Scientist: The target is an HTH tetR-type domain-containing protein from Lactobacillaceae, and the binder is a 73-residue minibinder.
Target sequence: MRYGTQENIRVKKQIVNGLFSLLKKKAFTDISVSDLIKESGVSRSSYYRNFYNKEEIIDFYFDNIRDSEEITTISSNDLVSFLDQPHLITEAFTSLYQEKDNLILLLENRLGDYIYGLFNERVMNIAGDMPAQSIDRYKLYFYSGAAYSFLVNWLKDGCIESPEQMGKQFIMYLKNGIQ
Starting binder sequence: SLTFLEKFFILSLLILEGAMEEFEKFYKKFLEEEGGSFEDFLDYFWDKYKRWKRRARRRGEGFPSFKDFFADL

Predicted complex (target, then binder):
């Protein structure tokens, strides 16, 4: 019997919420499946239908960070200003800002290396079937590492700069390099 | 559809490659011919780019940049 993708997404979101609730109380390494089931209010069978291990919950969380409302309502006129005002990149920082408490919890739980691996995996998906042994793959790793460091240190310092400031600075480095 | 990180990296790489002008022109053409939201456009763009990339790889070409994609349109 086939069940709906919408039901799976709802269950996954319940489990994500349970994970972050537990991270306020105990280390990620100490969180069991039984803990997640209890906190999330899902059955054990529903849990294993959706995730093989608890690290996959982090993958789903990152893949499903909501776009800001500005991105979803951008008109053609707003895009005309795109080169002068980096609205699209700035809105990505706004989305991360809205998630800052959860993102900081992950970093405090020593999940920085896992998140960096996720960044590398997602950027390499853009490259697709890059030739084996091509040194060109290192430009993507170079970018991914710089982007990771830029984002993570902003979060660790408590997001002192606004998303707009961060987006403008990020684009300046992309366009002009580090001066 | 594209994930948050994929959207972020696509936009960042377009800027890094200096391809934002071509991207904007492609979006304007999408609005004229297809219509839809910006998210609809991103899905349209990504599908077109992936199909083009597979063809480019079969020809033994190097790393397929966004700039090369726009030049082939």
């Amino acid at each position: 019997m086939r069940y709906g993708t919408q039901e799976n997404i709802r269950v996954k979101k319940q489990i994500v919420n349970g994970l972050f609730s537990l991270l306020k109380k105990k280390a990620f390494t100490d969180i069991s499946v039984s803990d997640l089931i209890k906190e999330s209010g899902v059955s054990r069978s529903s849990y294993y239908r959706n995730f093989y291990n608890k690290e996959e919950i982090i993958d789903f969380y990152f893949d499903n960070i909501r776009d800001s409302e500005e991105i979803t309502t951008i008109s053609s006129n707003d895009l005309v200003s795109f080169l002068d005002q980096p609205h699209l990149i700035t809105e990505a920082f706004t989305s991360l800002y809205q998630e800052k408490d959860n993102l900081i919890l992950l970093l405090e739980n020593r999940l920085g290396d896992y998140i960096y691996g996720l960044f590398n995996e997602r950027v390499m998906n853009i490259a697709g079937d890059m030739p084996a042994q091509s040194i060109d793959r290192y430009k993507l790793y170079f970018y991914s590492g710089a982007a990771y460091s830029f984002l993570v240190n902003w979060l660790k310092d408590g997001c002192i700069e606004s998303p707009e400031q961060m987006g403008k600075q990020f684009i300046m480095y992309l366009k002009n390099g580090i001066q | 559809s594209l994930t948050f990180l994929e959207k972020f990296f696509i936009l960042s790489l377009l800027i890094l490659e200096g391809a934002m002008e071509e991207f904007e022109k492609f979006y304007k053409k999408f609005l004229e011919e297809e219509g839809g939201s910006f998210e609809d456009f991103l899905d349209y763009f990504w599908d077109k780019y992936k199909r083009w990339k597979r063809r480019a790889r079969r020809r033994g070409e190097g790393f397929p940049s966004f700039k090369d994609f726009f030049a082939d349109l």
Structures and outcomes alike are computed, not measured: every effect we discuss rests on how a structure prediction model scores the interface. Take K53->R first. K53 is in the binder's helix 3, where its side chain hydrogen-bonds to the backbone of the target's I126 and A127 and also rests against A127. Does the substitution make the predicted binder–target association less stable?

Colleague: No, the predicted stability is about the same, so the starting design remains the current lead. R53 still hydrogen-bonds to the backbone of I126, but its contacts with A127 are gone. Both side chains are long and positively charged, which probably explains why one stands in for the other so easily.

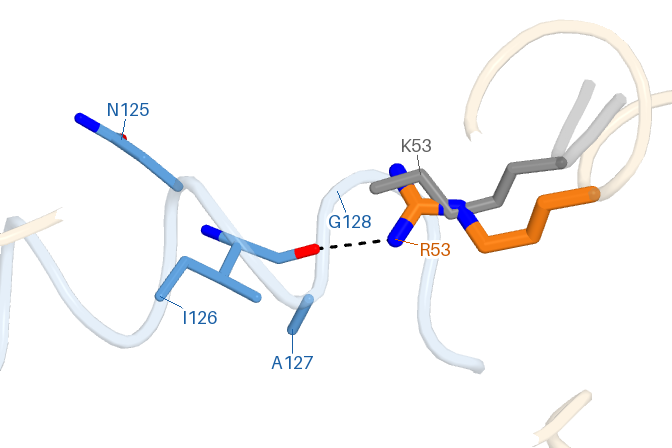
Close-up of K53->R, with the old side chain in gray, the new one in orange and the target's N125, I126, A127 and G128 in blue. Here and below, any dashes link polar atoms that lie close in one sampled model; the text goes by what most predictions agree on, which may be fewer bonds.

Scientist: Next is S37->T, in the loop just before the binder's helix 3. S37 has no steady contact with the target. How does this substitution affect the predicted favourability of binding?

Colleague: It is predicted to be unaffected, and the current lead doesn't change. T37 has no steady target contact either. A small polar residue replaces another at a spot that doesn't engage the target, so there is probably little here for the swap to alter.

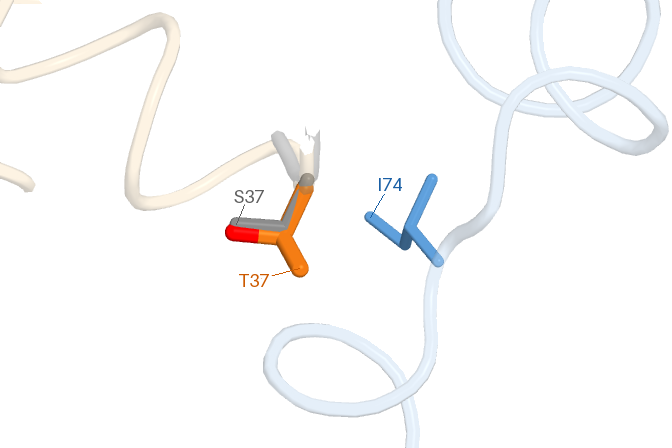
Close-up of S37->T, with the target's I74 drawn.

Scientist: Now E24->K, in helix 2. In the current lead, E24 only grazes the target's V80 and L83. Choose one label for the predicted effect: beneficial, detrimental or neutral.

Colleague: Neutral, as predicted, so E24 stays. The mutant does make new contacts: K24 forms a salt bridge with the target's D84, as opposite charges can, and the binder's Y27 now reaches V80 and L83. The contacts don't explain why none of this shows up as a gain.

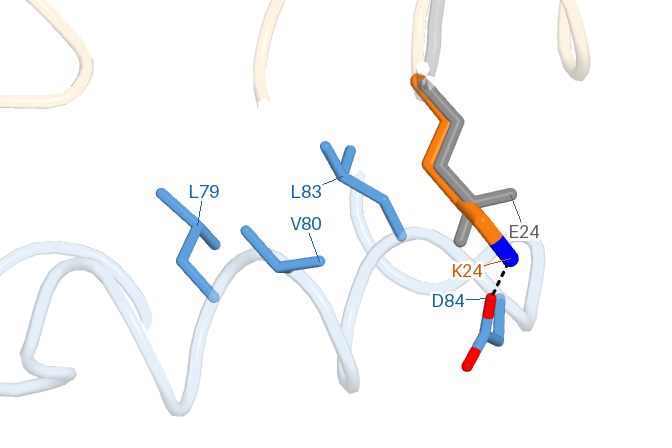
Close-up of E24->K, with the target's L79, V80, L83 and D84 drawn.

Scientist: Then I10->L, in helix 1. I10 sits against the target's I126. Does the substitution raise predicted binding?

Colleague: It doesn't; predicted binding is flat, and I10 is kept. L10 still sits against I126. Elsewhere on the binder, E6 picks up a hydrogen bond to N125 and a contact with R122, while W46 also reaches N125. Isoleucine and leucine are greasy side chains of the same size, so a close match at this position is unsurprising.

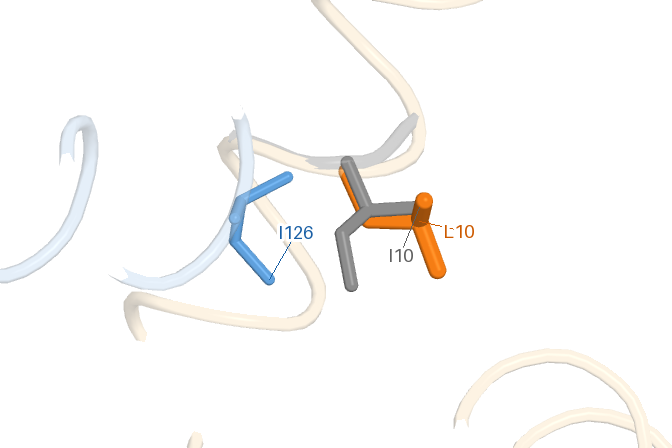
Close-up of I10->L, with the target's I126 drawn.

Scientist: Back to position 24, this time with E24->L. The old residue is the same glutamate, lightly touching V80 and L83. Is the association predicted to become less stable?

Colleague: No, its predicted stability is about the same, and E24 stays once more. L24 nestles among the target's I74, L79, F82 and L83, and the binder's F38 gains a contact with I71. That is a good deal more greasy contact than the glutamate had, yet the prediction doesn't reward it, and the contacts don't say why.

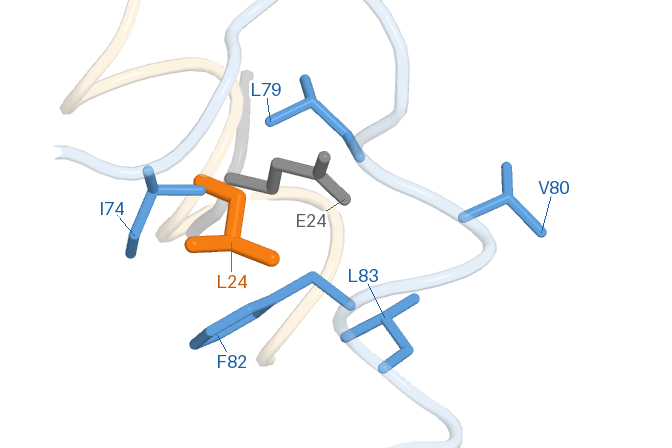
Close-up of E24->L, with the target's I74, L79, V80, F82 and L83 drawn.

Scientist: What about F63->L, in the loop near the binder's C-terminal end? F63 lies against the target's A127, M130, K139 and L140. How does the predicted favourability of binding change?

Colleague: It is predicted to hold steady, so F63 remains in the current lead. L63 keeps M130 and adds D136, but loses A127, K139 and L140. Leucine is smaller than phenylalanine, which may be why it reaches fewer residues. Even so, the prediction registers no cost.

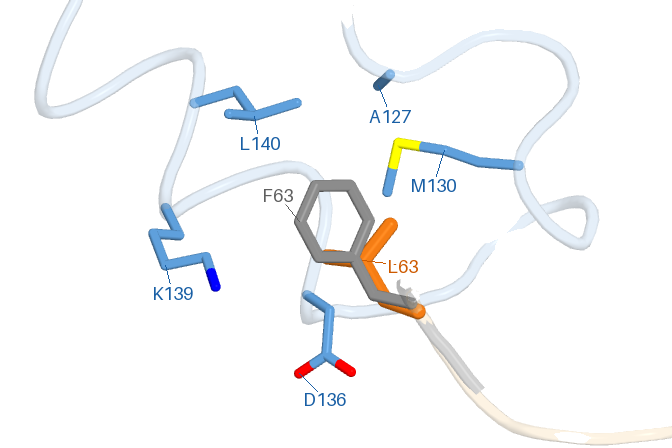
Close-up of F63->L, with the target's A127, M130, D136, K139 and L140 drawn.

Scientist: Now L11->E, in helix 1. L11 rests against the target's L88. Beneficial, detrimental or neutral?

Colleague: Beneficial, by the prediction, so this mutant becomes the current lead and E11 is carried forward. The E11 side chain hydrogen-bonds to H87 and to the backbone of L88 and I89, while still lying against all three. The likely reason is that this patch offers polar partners a leucine cannot use. Nearby, the binder's K7 and L42 now touch L88 and F38 reaches F82, though K53 loses its hydrogen bond to the backbone of A127.

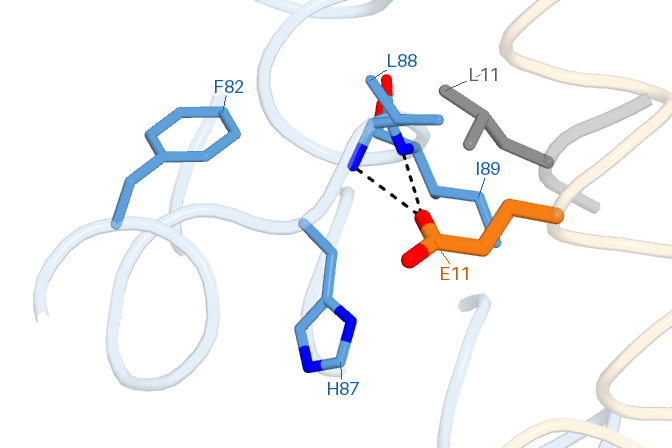
Close-up of L11->E, with the target's F82, H87, L88 and I89 drawn.

Scientist: On that new lead, consider L13->F, also in helix 1. L13 has only slight contact with the target's I126 and L140. Does the substitution raise predicted binding?

Colleague: It does, so the mutant is the new current lead, with E11 and F13 both in place. F13 sits against L140 and Y143. Its larger, aromatic side chain probably fills space that leucine left mostly unused. The neighbours shift too: L5 gains I126, F8 gains Y143 and F9 gains A127, while F4 loses S95, F8 loses L151 and F9 loses F119.

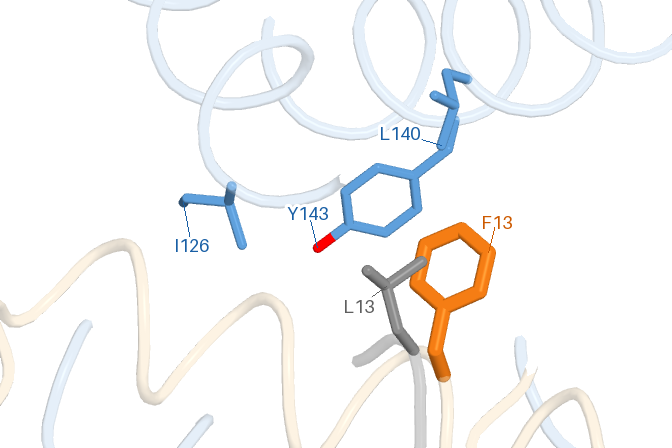
Close-up of L13->F, with the target's I126, L140 and Y143 drawn.

Scientist: Position 37 again, now as S37->A. The serine still has no steady target contact. Does the predicted association become less stable?

Colleague: No, the prediction puts stability at about the same, and S37 stays. A37 makes only fleeting contact with the target's S75. Threonine made no difference here either, which fits a position that probably contributes little to the interface.

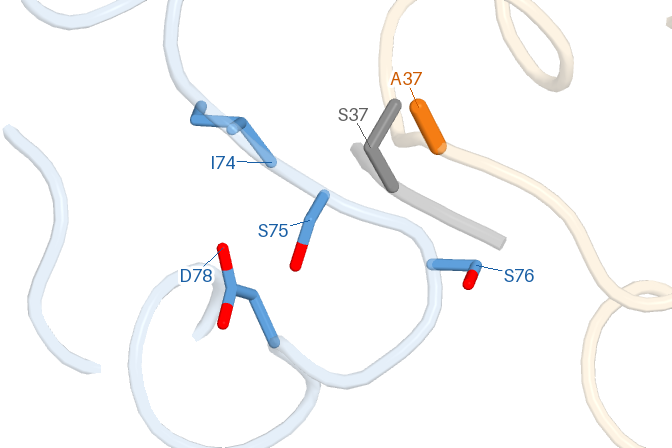
Close-up of S37->A, with the target's I74, S75, S76 and D78 drawn.

Scientist: Next, F23->I in helix 2. F23 rests against the target's F82. What happens to the predicted favourability of binding?

Colleague: It is predicted to go up. The mutant becomes the current lead, now carrying E11, F13 and I23. I23 keeps the contact with F82, so that contact alone doesn't explain the gain. What does change is around it: the binder's E24 now hydrogen-bonds to S81 and to the backbone of F82, and F8 regains L151, while L5 loses I126. The smaller side chain may give its neighbours room to settle, but that is only an inference.

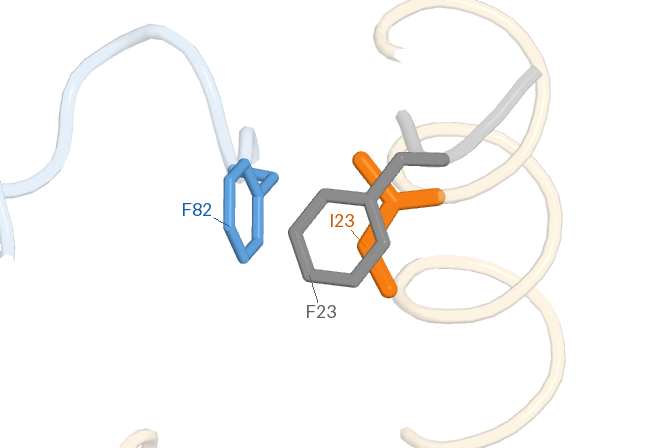
Close-up of F23->I, with the target's F82 drawn.

Scientist: Take F13->W, at the position that has just become phenylalanine. In the current lead, F13 sits against the target's Y143. Which label fits the prediction: beneficial, detrimental or neutral?

Colleague: Neutral is the predicted label, so F13 stays. W13 keeps Y143 and adds K139 and L140, while the binder's F63 loses K139. Both side chains are large and aromatic, and that shared character may be what matters most here.

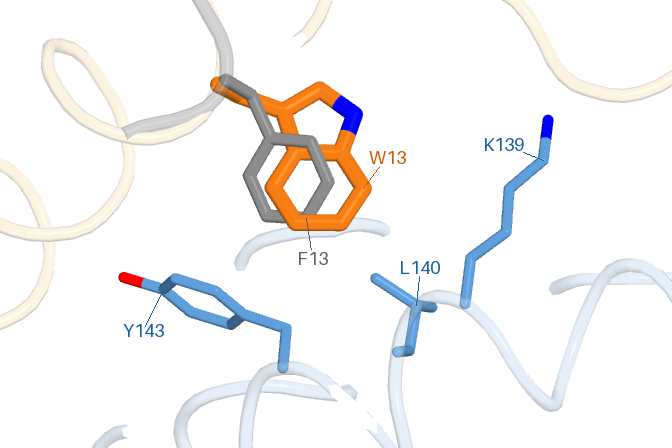
Close-up of F13->W, with the target's K139, L140 and Y143 drawn.

Scientist: Now F8->D, in helix 1. F8 lies among the target's I89, A92, F93, L151 and F170, and its backbone hydrogen-bonds to Y143. Does the substitution raise predicted binding?

Colleague: It doesn't; it lowers it, and by a large margin. F8 stays. The model can no longer place the binder on the target with any confidence, so there are no new contacts to interpret. The likely reason is that a small, negatively charged side chain is a poor replacement for a large aromatic one among so many greasy neighbours.

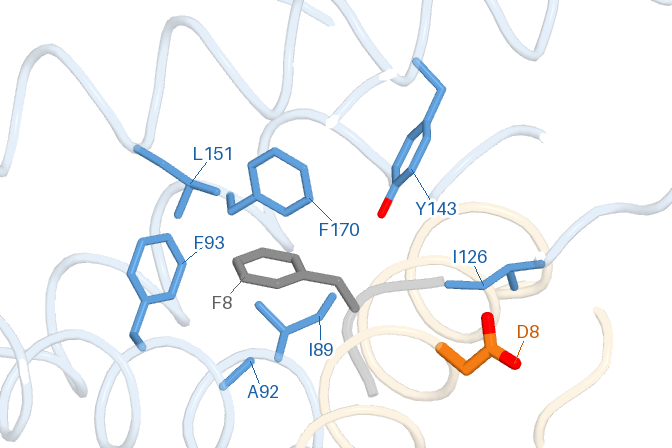
Close-up of F8->D, the mutant laid onto the earlier design's pose, with the target's I89, A92, F93, I126, Y143, L151 and F170 drawn.

Scientist: Position 24 once more, with E24->V. In the current lead, the E24 side chain hydrogen-bonds to the target's S81 and to the backbone of F82 and L83. Is the association predicted to be less stable?

Colleague: Yes, far less stable, so E24 is retained. V24 lies against L79 and L83, and the whole binder shifts its pose. L5 loses F62 and F119, and F8 loses F93, while T3 gains D63 and F9 gains F119 and R122. Valine's side chain cannot hydrogen-bond, which probably matters now. When leucine was neutral here, the glutamate had no such bonds to lose.

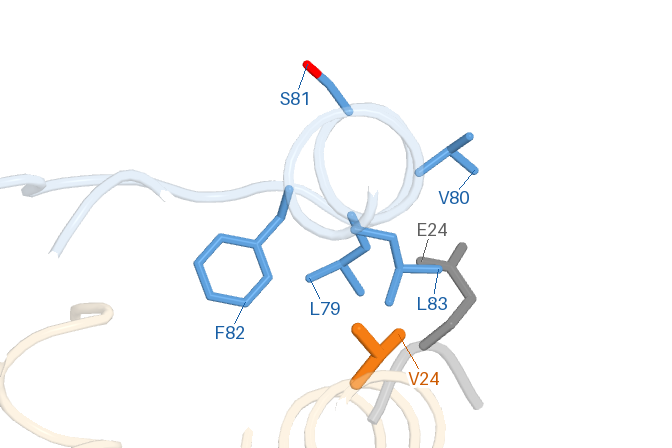
Close-up of E24->V, with the target's L79, V80, S81, F82 and L83 drawn.

Scientist: Then K7->Y, in helix 1. K7 forms a salt bridge with the target's E91 and touches L88. How is the predicted favourability of binding affected?

Colleague: It is predicted to be unaffected, so K7 stays. Y7 hydrogen-bonds to R66 and lies against R66, L88 and E91. The binder's L2 gains a hydrogen bond from its backbone to R66, F4 also reaches R66, and S12 touches L174. The lost salt bridge may simply be offset by these new contacts.

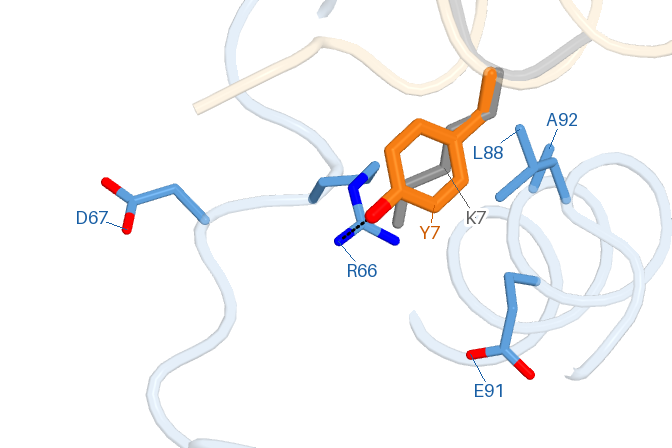
Close-up of K7->Y, with the target's R66, D67, L88, E91 and A92 drawn.

Scientist: And I23->Q, in helix 2? I23 sits against the target's F82. Choose a label: beneficial, detrimental or neutral.

Colleague: Detrimental, according to the prediction, so I23 stays. Q23 has only a glancing contact with F82. E24 now touches F82 but loses its hydrogen bonds to the backbone of F82 and L83, and Y27 loses its own to the backbone of L79. A polar glutamine is probably a poor match for the greasy face of F82.

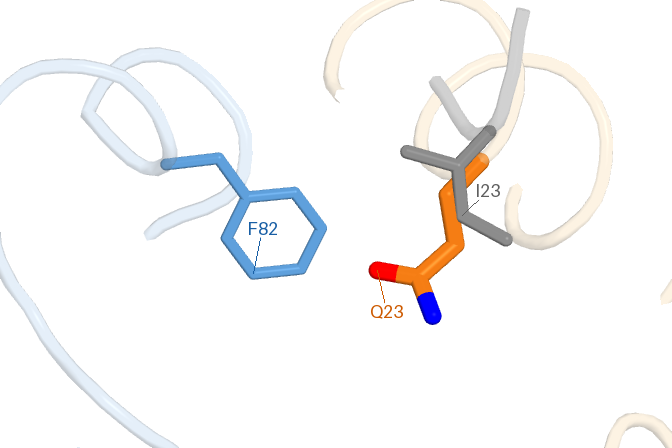
Close-up of I23->Q, with the target's F82 drawn.

Scientist: So which design stands as the overall best, and how does it compare with the start?

Colleague: It is the starting design with L11->E + L13->F + F23->I, and it is predicted to be far better than the start.
Final binder sequence: SLTFLEKFFIESFLILEGAMEEIEKFYKKFLEEEGGSFEDFLDYFWDKYKRWKRRARRRGEGFPSFKDFFADL

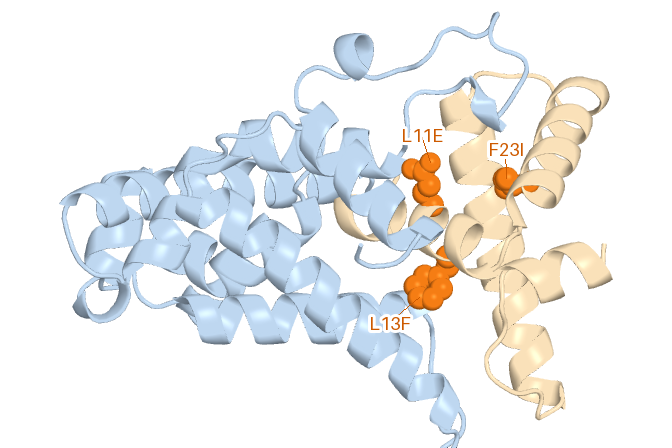
The whole final complex, with the target in pale blue, the binder in pale orange and the side chains that differ from the start as orange spheres.

Scientist: What does this target want from a binder, then?

Colleague: The predictions favor a greasy helix 1 with polar groups at chosen points. F8 is the clearest anchor: it sits among I89, A92, F93, L151 and F170, and a negative charge there is predicted to be ruinous. Position 13 favors a large aromatic, with phenylalanine ahead of leucine and tryptophan level with phenylalanine. Position 10 accepts isoleucine or leucine against its greasy neighbours.

Scientist: And the polar points?

Colleague: Position 11 favors glutamate, which can hydrogen-bond around H87 to I89. Position 7 takes either lysine, paired with E91, or tyrosine, bonded to R66. On helix 3, position 53 does equally well with lysine or arginine, near the backbone of I126.

Scientist: What about helix 2?

Colleague: Position 23 favors a greasy side chain against F82, with isoleucine ahead of phenylalanine and glutamine behind isoleucine. At position 24, context matters. Lysine and leucine are neutral in the starting design, but once glutamate bonds to S81 and the nearby backbone, valine is predicted to be very costly. Lysine and leucine are untested in that later setting.

Scientist: Where is there freedom, and what should be avoided?

Colleague: Position 37 tolerates serine, threonine or alanine, and position 63 phenylalanine or leucine. The predictions advise against putting a charge into the F8 pocket, a polar side chain against F82, or a residue that cannot hydrogen-bond at position 24 once those bonds have formed. Whether any of these designs really binds is still unknown.